Scientist: Which surface of the target does this binder cover? The target is UPF0102 protein DEF51_54115 from Myxococcota, and the design is a helical minibinder of 78 residues.

Target sequence: MGRHRVGGGRDLRSRQARAADKRALGARAEAIVAAELERRGCLIVARNARVGRLEIDIVARRGRLAIFCEVRARARSGGFSPLETIDEAKTERIRRAAVGWMSAHGWPGISARFDAAAVTFDSPEGEIDYLEDAF

Starting binder sequence: MDEYERSVLKHLKGEGKKIFIELEKNRRIQRKIQKKIVILKKLSKNDPKFQKELEKAEKEYEEVKKIIKELKEKEENL

Predicted starting complex, target first:
């Protein structure tokens, strides 16, 4: 008779639940940052925009300025800035993807800005740490 | 110079081109200083002798941030 692991099903469900919680936290953070950009006079053009294999969290526009914003969610403060969480290889890819995005959407002559935001959920509302010109 | 910078420079001449080059230069400097500040904050929590270096880096960050703000204002007025 083979051994059956009684707790195995619960362990998988626990890991799946934590992953789903993290994805939900990320989506909440993106919504909060998008709302903040709208308060700043931006039009949200896309969320989770795909350019090739890259996904850009938020694409926004304010007049002739395009904003490409990367968003990080944290359940608690870690004392770190959004810049620590974005490596240089990823930032280079996002900057390249922005060229492709603007070309595909007929945005010649629009300036781009590359921002980063972190949302920390020490409280349910979340606190935004927003950094213009992050990369 | 990356692909984004090349794309923008194709459309710029004269003063606008000079301003963009300076903006990108200072944005790179700002990013380097920010990474240094993150490291120094971690170090100073465990060793107060890094506090002076942290304060110096924070001052440098504010200086480059001001330069970027001024360059963005010049760009808007073109």
């Amino acid at each position: 008779m083979g051994r059956h692991r009684v707790g195995g099903g619960r362990d998988l469900r626990s890991r799946q639940a934590r992953a789903a919680d993290k994805r939900a936290l990320g989506a909440r953070a993106e919504a909060i940052v998008a709302a903040e950009l709208e308060r700043r006079g931006c039009l949200i053009v896309a969320r989770n925009a795909r350019v090739g294999r890259l996904e850009i969290d938020i694409v926004a526009r304010r007049g002739r300025l395009a904003i490409f914003c990367e968003v990080r969610a944290r359940a608690r403060s870690g004392g770190f800035s959004p810049l620590e969480t974005i490596d240089e290889a990823k930032t280079e890819r996002i900057r390249r993807a922005a060229v492709g995005w603007m070309s595909a959407h007929g945005w010649p002559g629009i300036s781009a800005r590359f921002d980063a935001a972190a949302v920390t959920f020490d409280s349910p509302e979340g606190e935004i740490d927003y950094l213009e010109d992050a990369f | 110079m990356d692909e984004y910078e090349r794309s923008v420079l194709k459309h710029l001449k004269g003063e606008g081109k000079k301003i963009f080059i300076e903006l990108e230069k200072n944005r790179r400097i700002q990013r380097k200083i920010q990474k240094k500040i993150v490291i120094l904050k971690k170090l100073s929590k465990n060793d107060p002798k890094f506090q002076k270096e942290l304060e110096k880096a924070e001052k440098e960050y504010e200086e480059v941030k001001k330069i970027i703000k001024e360059l963005k204002e010049k760009e808007e007025n073109l």

Colleague: It covers a mixed patch of helix, strand and loop. The target offers nonpolar V99, A112 and F114, basic R95, R96 and R113, and acidic E84, E88, E132 and D133. However plausible, all structures and binding effects here are predictions, not measurements.

Scientist: With the starting design as the baseline, what does E to F at position 75 do?

Colleague: It ranks about the same, so the baseline stays. Neither side chain makes a lasting target contact from this spot in the binder's third helix.

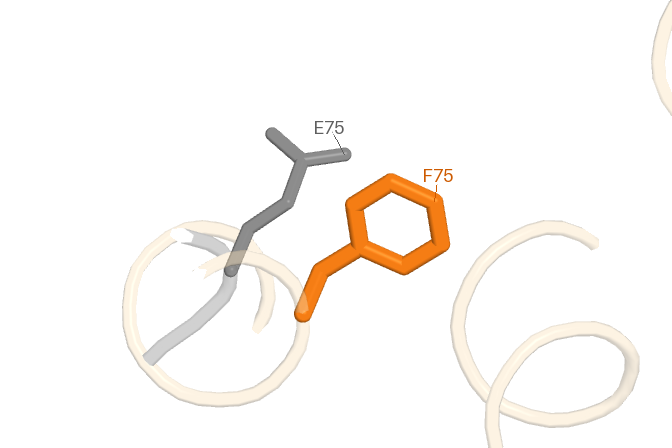
E to F at position 75, old side chain gray and new orange; target residues, otherwise blue, are too distant to appear. Dashes in these pictures mark polar contacts in a single prediction; the text follows the consensus of the predictions, so the two can differ.

Scientist: And S to E at position 7, in the first helix?

Colleague: Predicted binding is essentially unchanged, and serine stays. Both residues rest against the target's V99, which offers the added charge no partner.

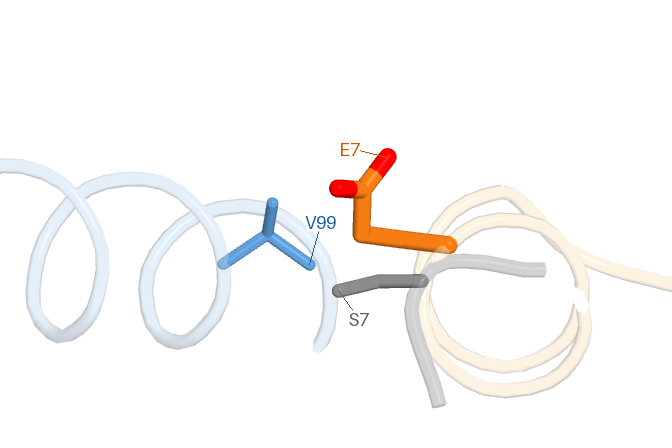
S to E at position 7, with target V99.

Scientist: What about R to Y at position 27, in the second helix?

Colleague: That is predicted to impair binding. Arginine forms a salt bridge with the target's D133. Tyrosine still touches D133 and hydrogen bonds to it, but a neutral hydroxyl probably cannot replace the charge pairing.

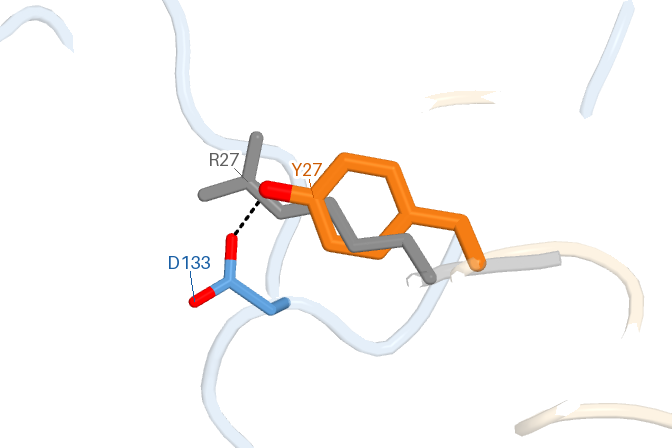
R to Y at position 27, with target D133.

Scientist: How does I to V at position 68, in the third helix, fare?

Colleague: It ranks higher and becomes the baseline. Valine is one carbon smaller, but both residues only graze the target's D133, so the contacts don't explain the gain.

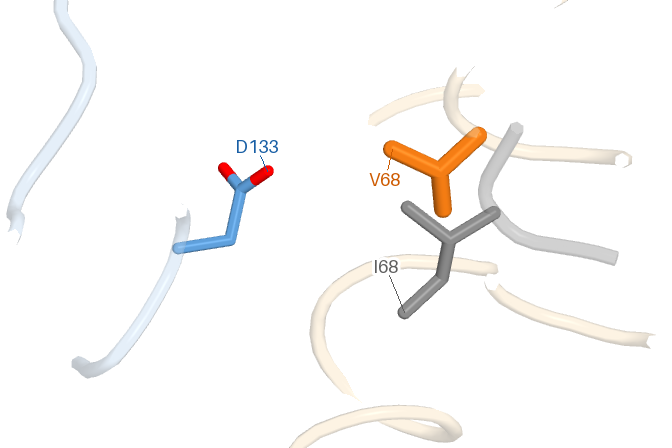
I to V at position 68, with target D133.

Scientist: What if Y to T at position 4 comes with E to D at position 5?

Colleague: The modelled interaction gets much weaker, with no reliable placement of the binder. In the baseline's first helix, Y4 lies against the target's V99, M102, A112 and F114 and hydrogen bonds to the A112 backbone, while E5 pairs with target R95. Threonine probably cannot fill the ring's space, though the shorter aspartate may also contribute.

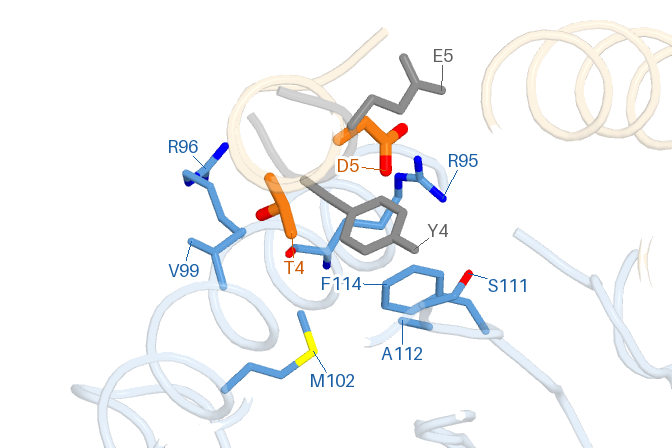
Y to T at position 4 and E to D at position 5, overlaid on the earlier pose near target R95, V99, M102, A112 and F114.

Scientist: And R to E at position 31 with K to L at position 45?

Colleague: This variant ranks far lower, and how it docks is uncertain. From the baseline's second helix, R31 lies on target A134 and F135, and K45 on target F80. Reversing the charge at position 31 might ease repulsion from target R95, but any such benefit seems overwhelmed. Either swap could be responsible.

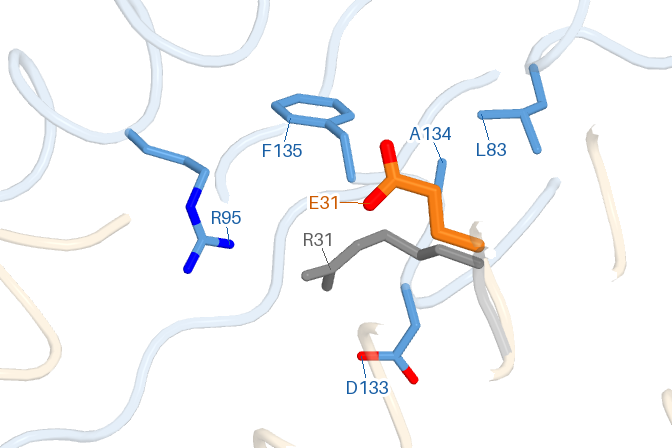
R to E at position 31, overlaid on the earlier pose near target R95, A134 and F135.

Scientist: What does E to F at position 75 do on the current baseline?

Colleague: Here it is predicted to impair binding. The binder's E75 now hydrogen bonds to the target's S111, which phenylalanine can only lean against. That may be why the same swap was neutral earlier, when there was no bond to lose.

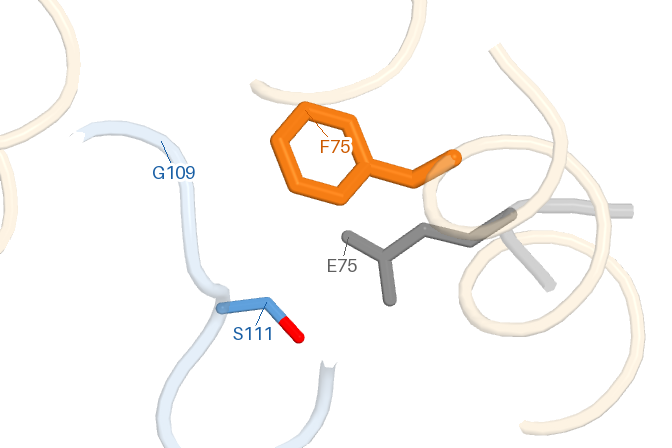
E to F at position 75, with target G109 and S111.

Scientist: How about D to G at position 2 with Y to H at position 4?

Colleague: The pair ranks far lower, with no dependable bound structure. Glycine removes the charge that links the binder's opening loop to target R95. Histidine, smaller and more polar than tyrosine, probably suits the target's nonpolar patch less well. The two effects cannot be separated.

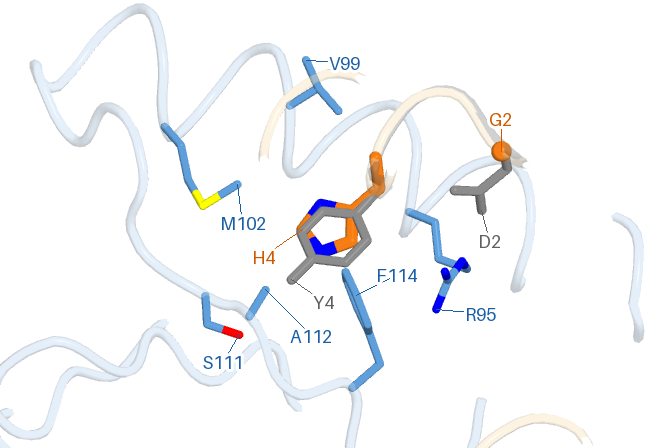
D to G at position 2 and Y to H at position 4, overlaid on the earlier pose near target R95, V99, A112 and F114.

Scientist: What comes of E to F at position 3 with F to L at position 20?

Colleague: Together they are predicted to impair binding severely, leaving the binder's placement unresolved. In the baseline, E3 in the first helix touches target R96, whose charge should suit glutamate better than phenylalanine. F20, in the second helix, has no consistent target contact but might support the binder's fold.

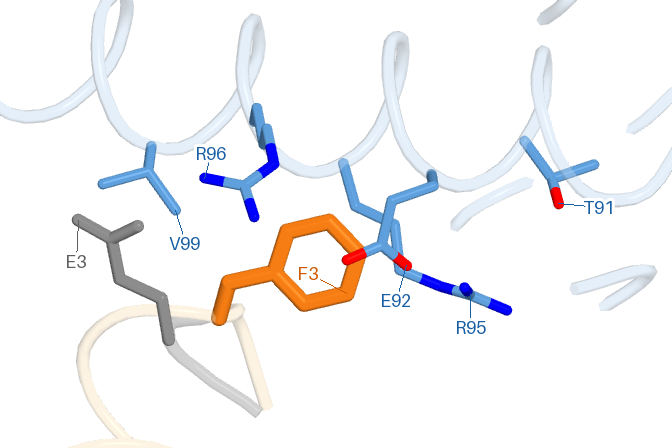
E to F at position 3, with target E92, R95, R96 and V99.

Scientist: And F to Y at position 20 alone?

Colleague: The modelled interaction gets weaker. Neither ring steadily contacts the target, yet the binder's K35 loses its salt bridge to target E88, and its E75 loses the bond to target S111. The added hydroxyl may shift how the helices sit.

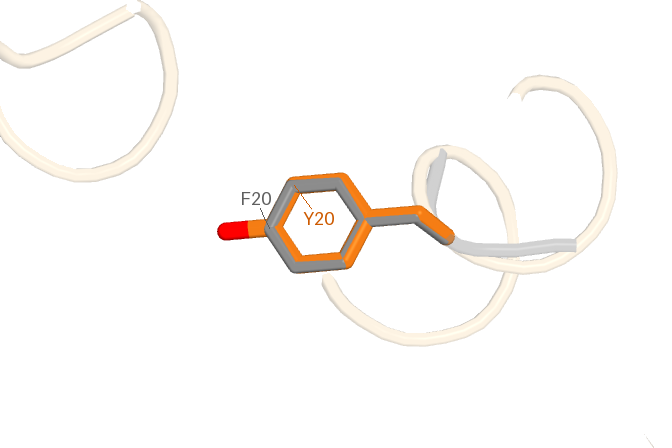
F to Y at position 20, with the old binder overlaid on the new pose and no target residue near enough to draw.

Scientist: What about R to I at position 27 with Q to E at position 34?

Colleague: That combination ranks lower. Isoleucine keeps contact with target D133 but loses the salt bridge. Further along the second helix, position 34 trades contact with target L83 for contact with L131 and a hydrogen bond to S81. The lost charge pair is a plausible cause, though neither swap is isolated.

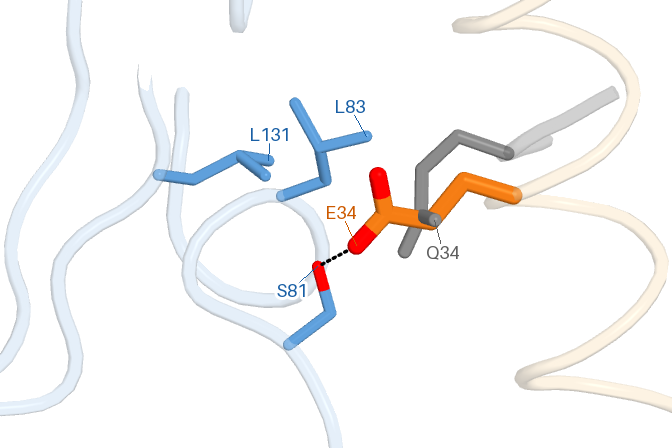
Q to E at position 34, with target S81, L83 and L131.

Scientist: How does F to M at position 20 compare?

Colleague: It ranks far lower, and no trustworthy complex emerges. Direct contacts don't explain this, since F20 has no stable ones in the baseline. Flexible methionine may fail to brace the binder as the rigid ring does.

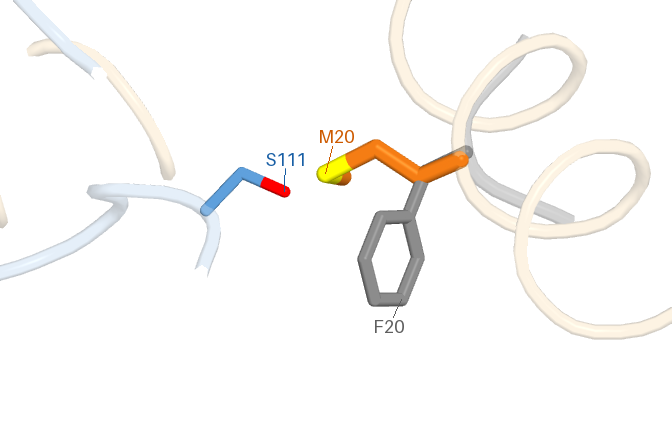
F to M at position 20, overlaid on the earlier pose near target S111.

Scientist: And H to Y at position 11, in the first helix?

Colleague: This swap is predicted to improve binding and joins the baseline. Histidine has no regular partner, whereas tyrosine settles against the target's P108 and G109. Its larger ring probably suits this loop, where proline offers a nonpolar face and glycine leaves the backbone accessible.

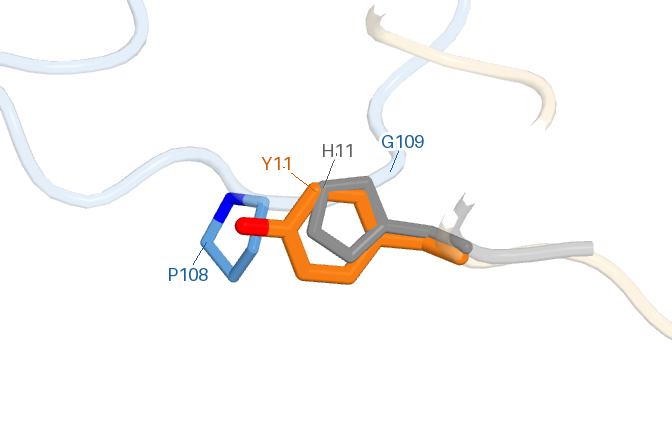
H to Y at position 11, with target P108 and G109.

Scientist: With that in place, what does F to Y at position 20 do?

Colleague: The modelled interaction gets much weaker. Phenylalanine brushes target S111, and tyrosine loses even that. The binder's E75 also loses its bond to S111, and its K72 the salt bridge to target E132, again suggesting an indirect disturbance.

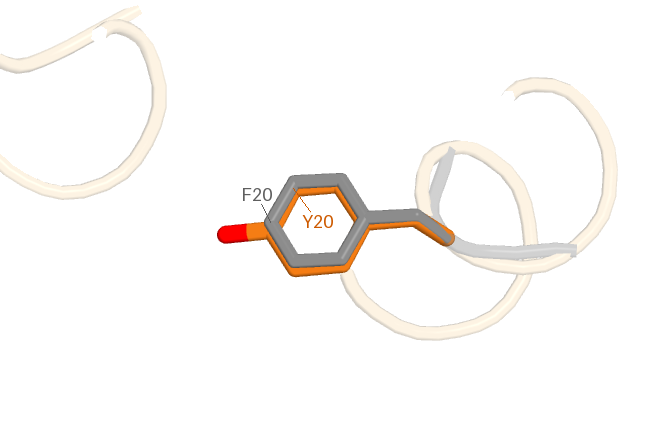
F to Y at position 20, with the old binder overlaid on the new pose and no target residue within drawing range.

Scientist: What about Y to R at position 11?

Colleague: It ranks lower. Arginine touches target G109 but gives up P108. Despite gains elsewhere, including a salt bridge from binder E24 to target R95, the ring against proline seems the better arrangement.

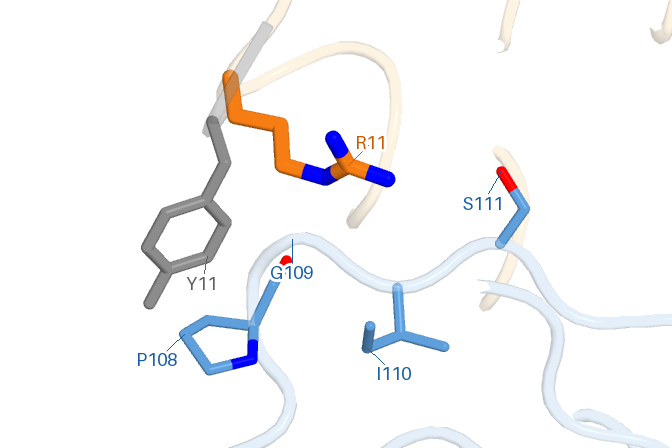
Y to R at position 11, with target P108, G109, I110 and S111.

Scientist: And R to H at position 27?

Colleague: Histidine is predicted to impair binding. Shorter and mostly neutral, it touches target D133 without forming a salt bridge. Tyrosine and isoleucine share that loss, which suggests the positive charge matters here.

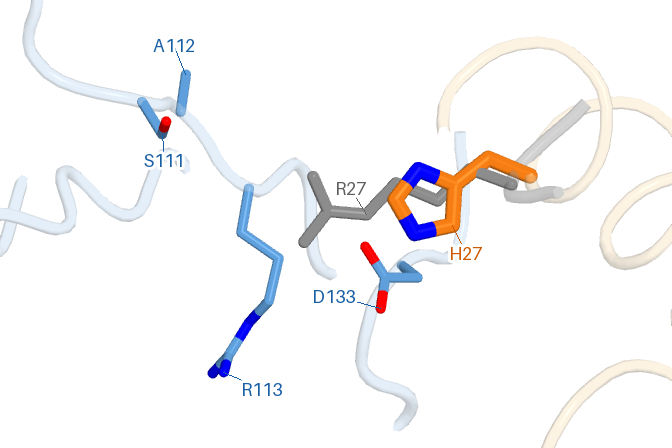
R to H at position 27, with target A112, R113 and D133.

Scientist: How does K to E at position 13 fare with K to L at position 72?

Colleague: The modelled interaction gets stronger, and both swaps enter the baseline. Position 13, in a binder loop, has no persistent target contact either way. In the third helix, K72 pairs with target E132 and D133 but sits near the positive R113. Leucine sheds both the bridges and the repulsion, only skimming target L65 and S111, while binder Q34 gains contact with target L131. Relief of repulsion may help, but neither swap can take sole credit.

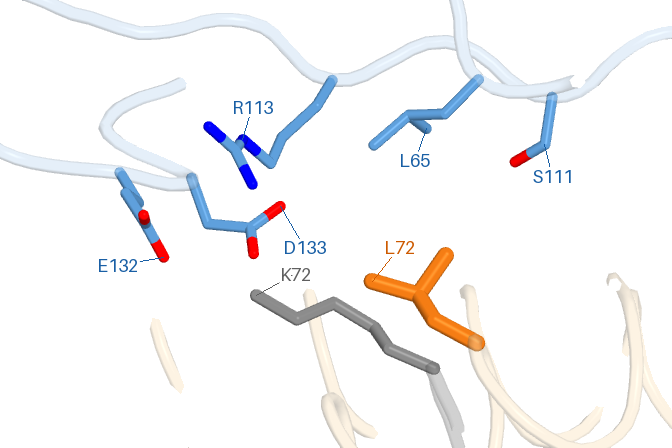
K to L at position 72, with target L65, S111, R113, E132 and D133.

Scientist: And Q to H at position 34 with L to E at position 72?

Colleague: This variant ranks higher and becomes the baseline. Histidine lies against target L131, as glutamine does. Glutamate forms a salt bridge with target R113, although it sits near the negative D133. The binder's K41 and K69 also gain bridges to target E84 and E132, respectively, with K69 coming close to R113's like charge. Better overall charge matching is a reasonable inference, but histidine may contribute too.

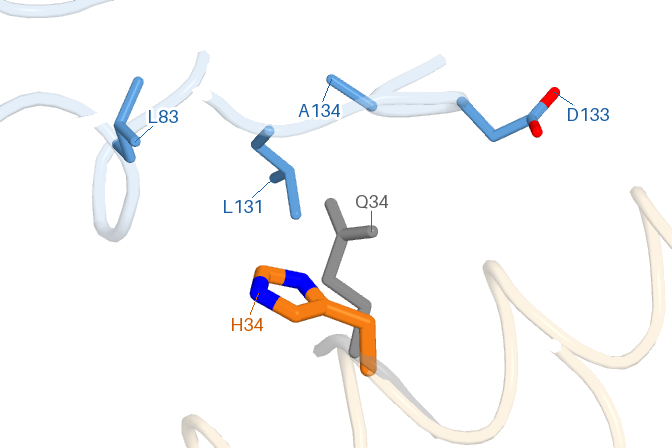
Q to H at position 34, with target L83, L131, D133 and A134.

Scientist: Which design is best overall?

Colleague: That one, which ranks far higher than the start. It carries H to Y at position 11, K to E at position 13, Q to H at position 34, I to V at position 68 and K to E at position 72.

Final binder sequence: MDEYERSVLKYLEGEGKKIFIELEKNRRIQRKIHKKIVILKKLSKNDPKFQKELEKAEKEYEEVKKIVKELEEKEENL

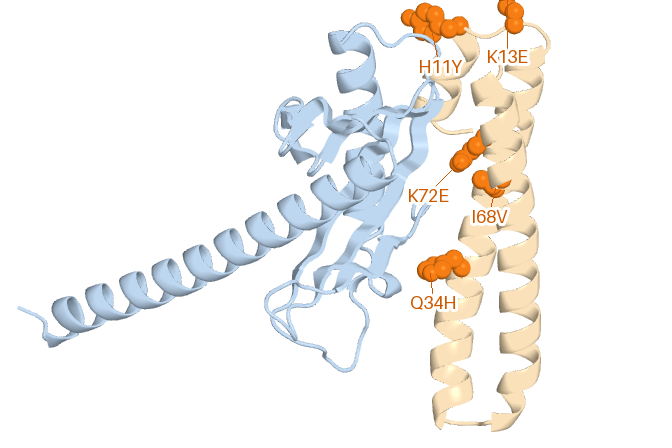
The final complex, with the target pale blue, the binder pale orange and side chains that differ from the start as orange spheres.

Scientist: So what does this target want from a binder?

Colleague: The predictions favor tyrosine at binder position 11, against the target's P108 and G109, and at position 4, against its M102, A112 and F114, although position 4 only changes in paired swaps. They also favor phenylalanine at position 20, probably as structural support.

Around those rings, they favor matched polar partners: arginine at 27 for target D133, glutamate at 75 for target S111 and, less certainly, glutamate at 72 for target R113. Arginine at 31 and histidine at 34 cover target A134, F135 and L131, with their individual value unresolved. Valine at 68 is preferred for no evident reason.

The predictions argue against removing the charge at 27, replacing the hydrogen bond at 75 with a nonpolar contact, shrinking or losing the rings at 4 and 11, and making even conservative swaps at 20.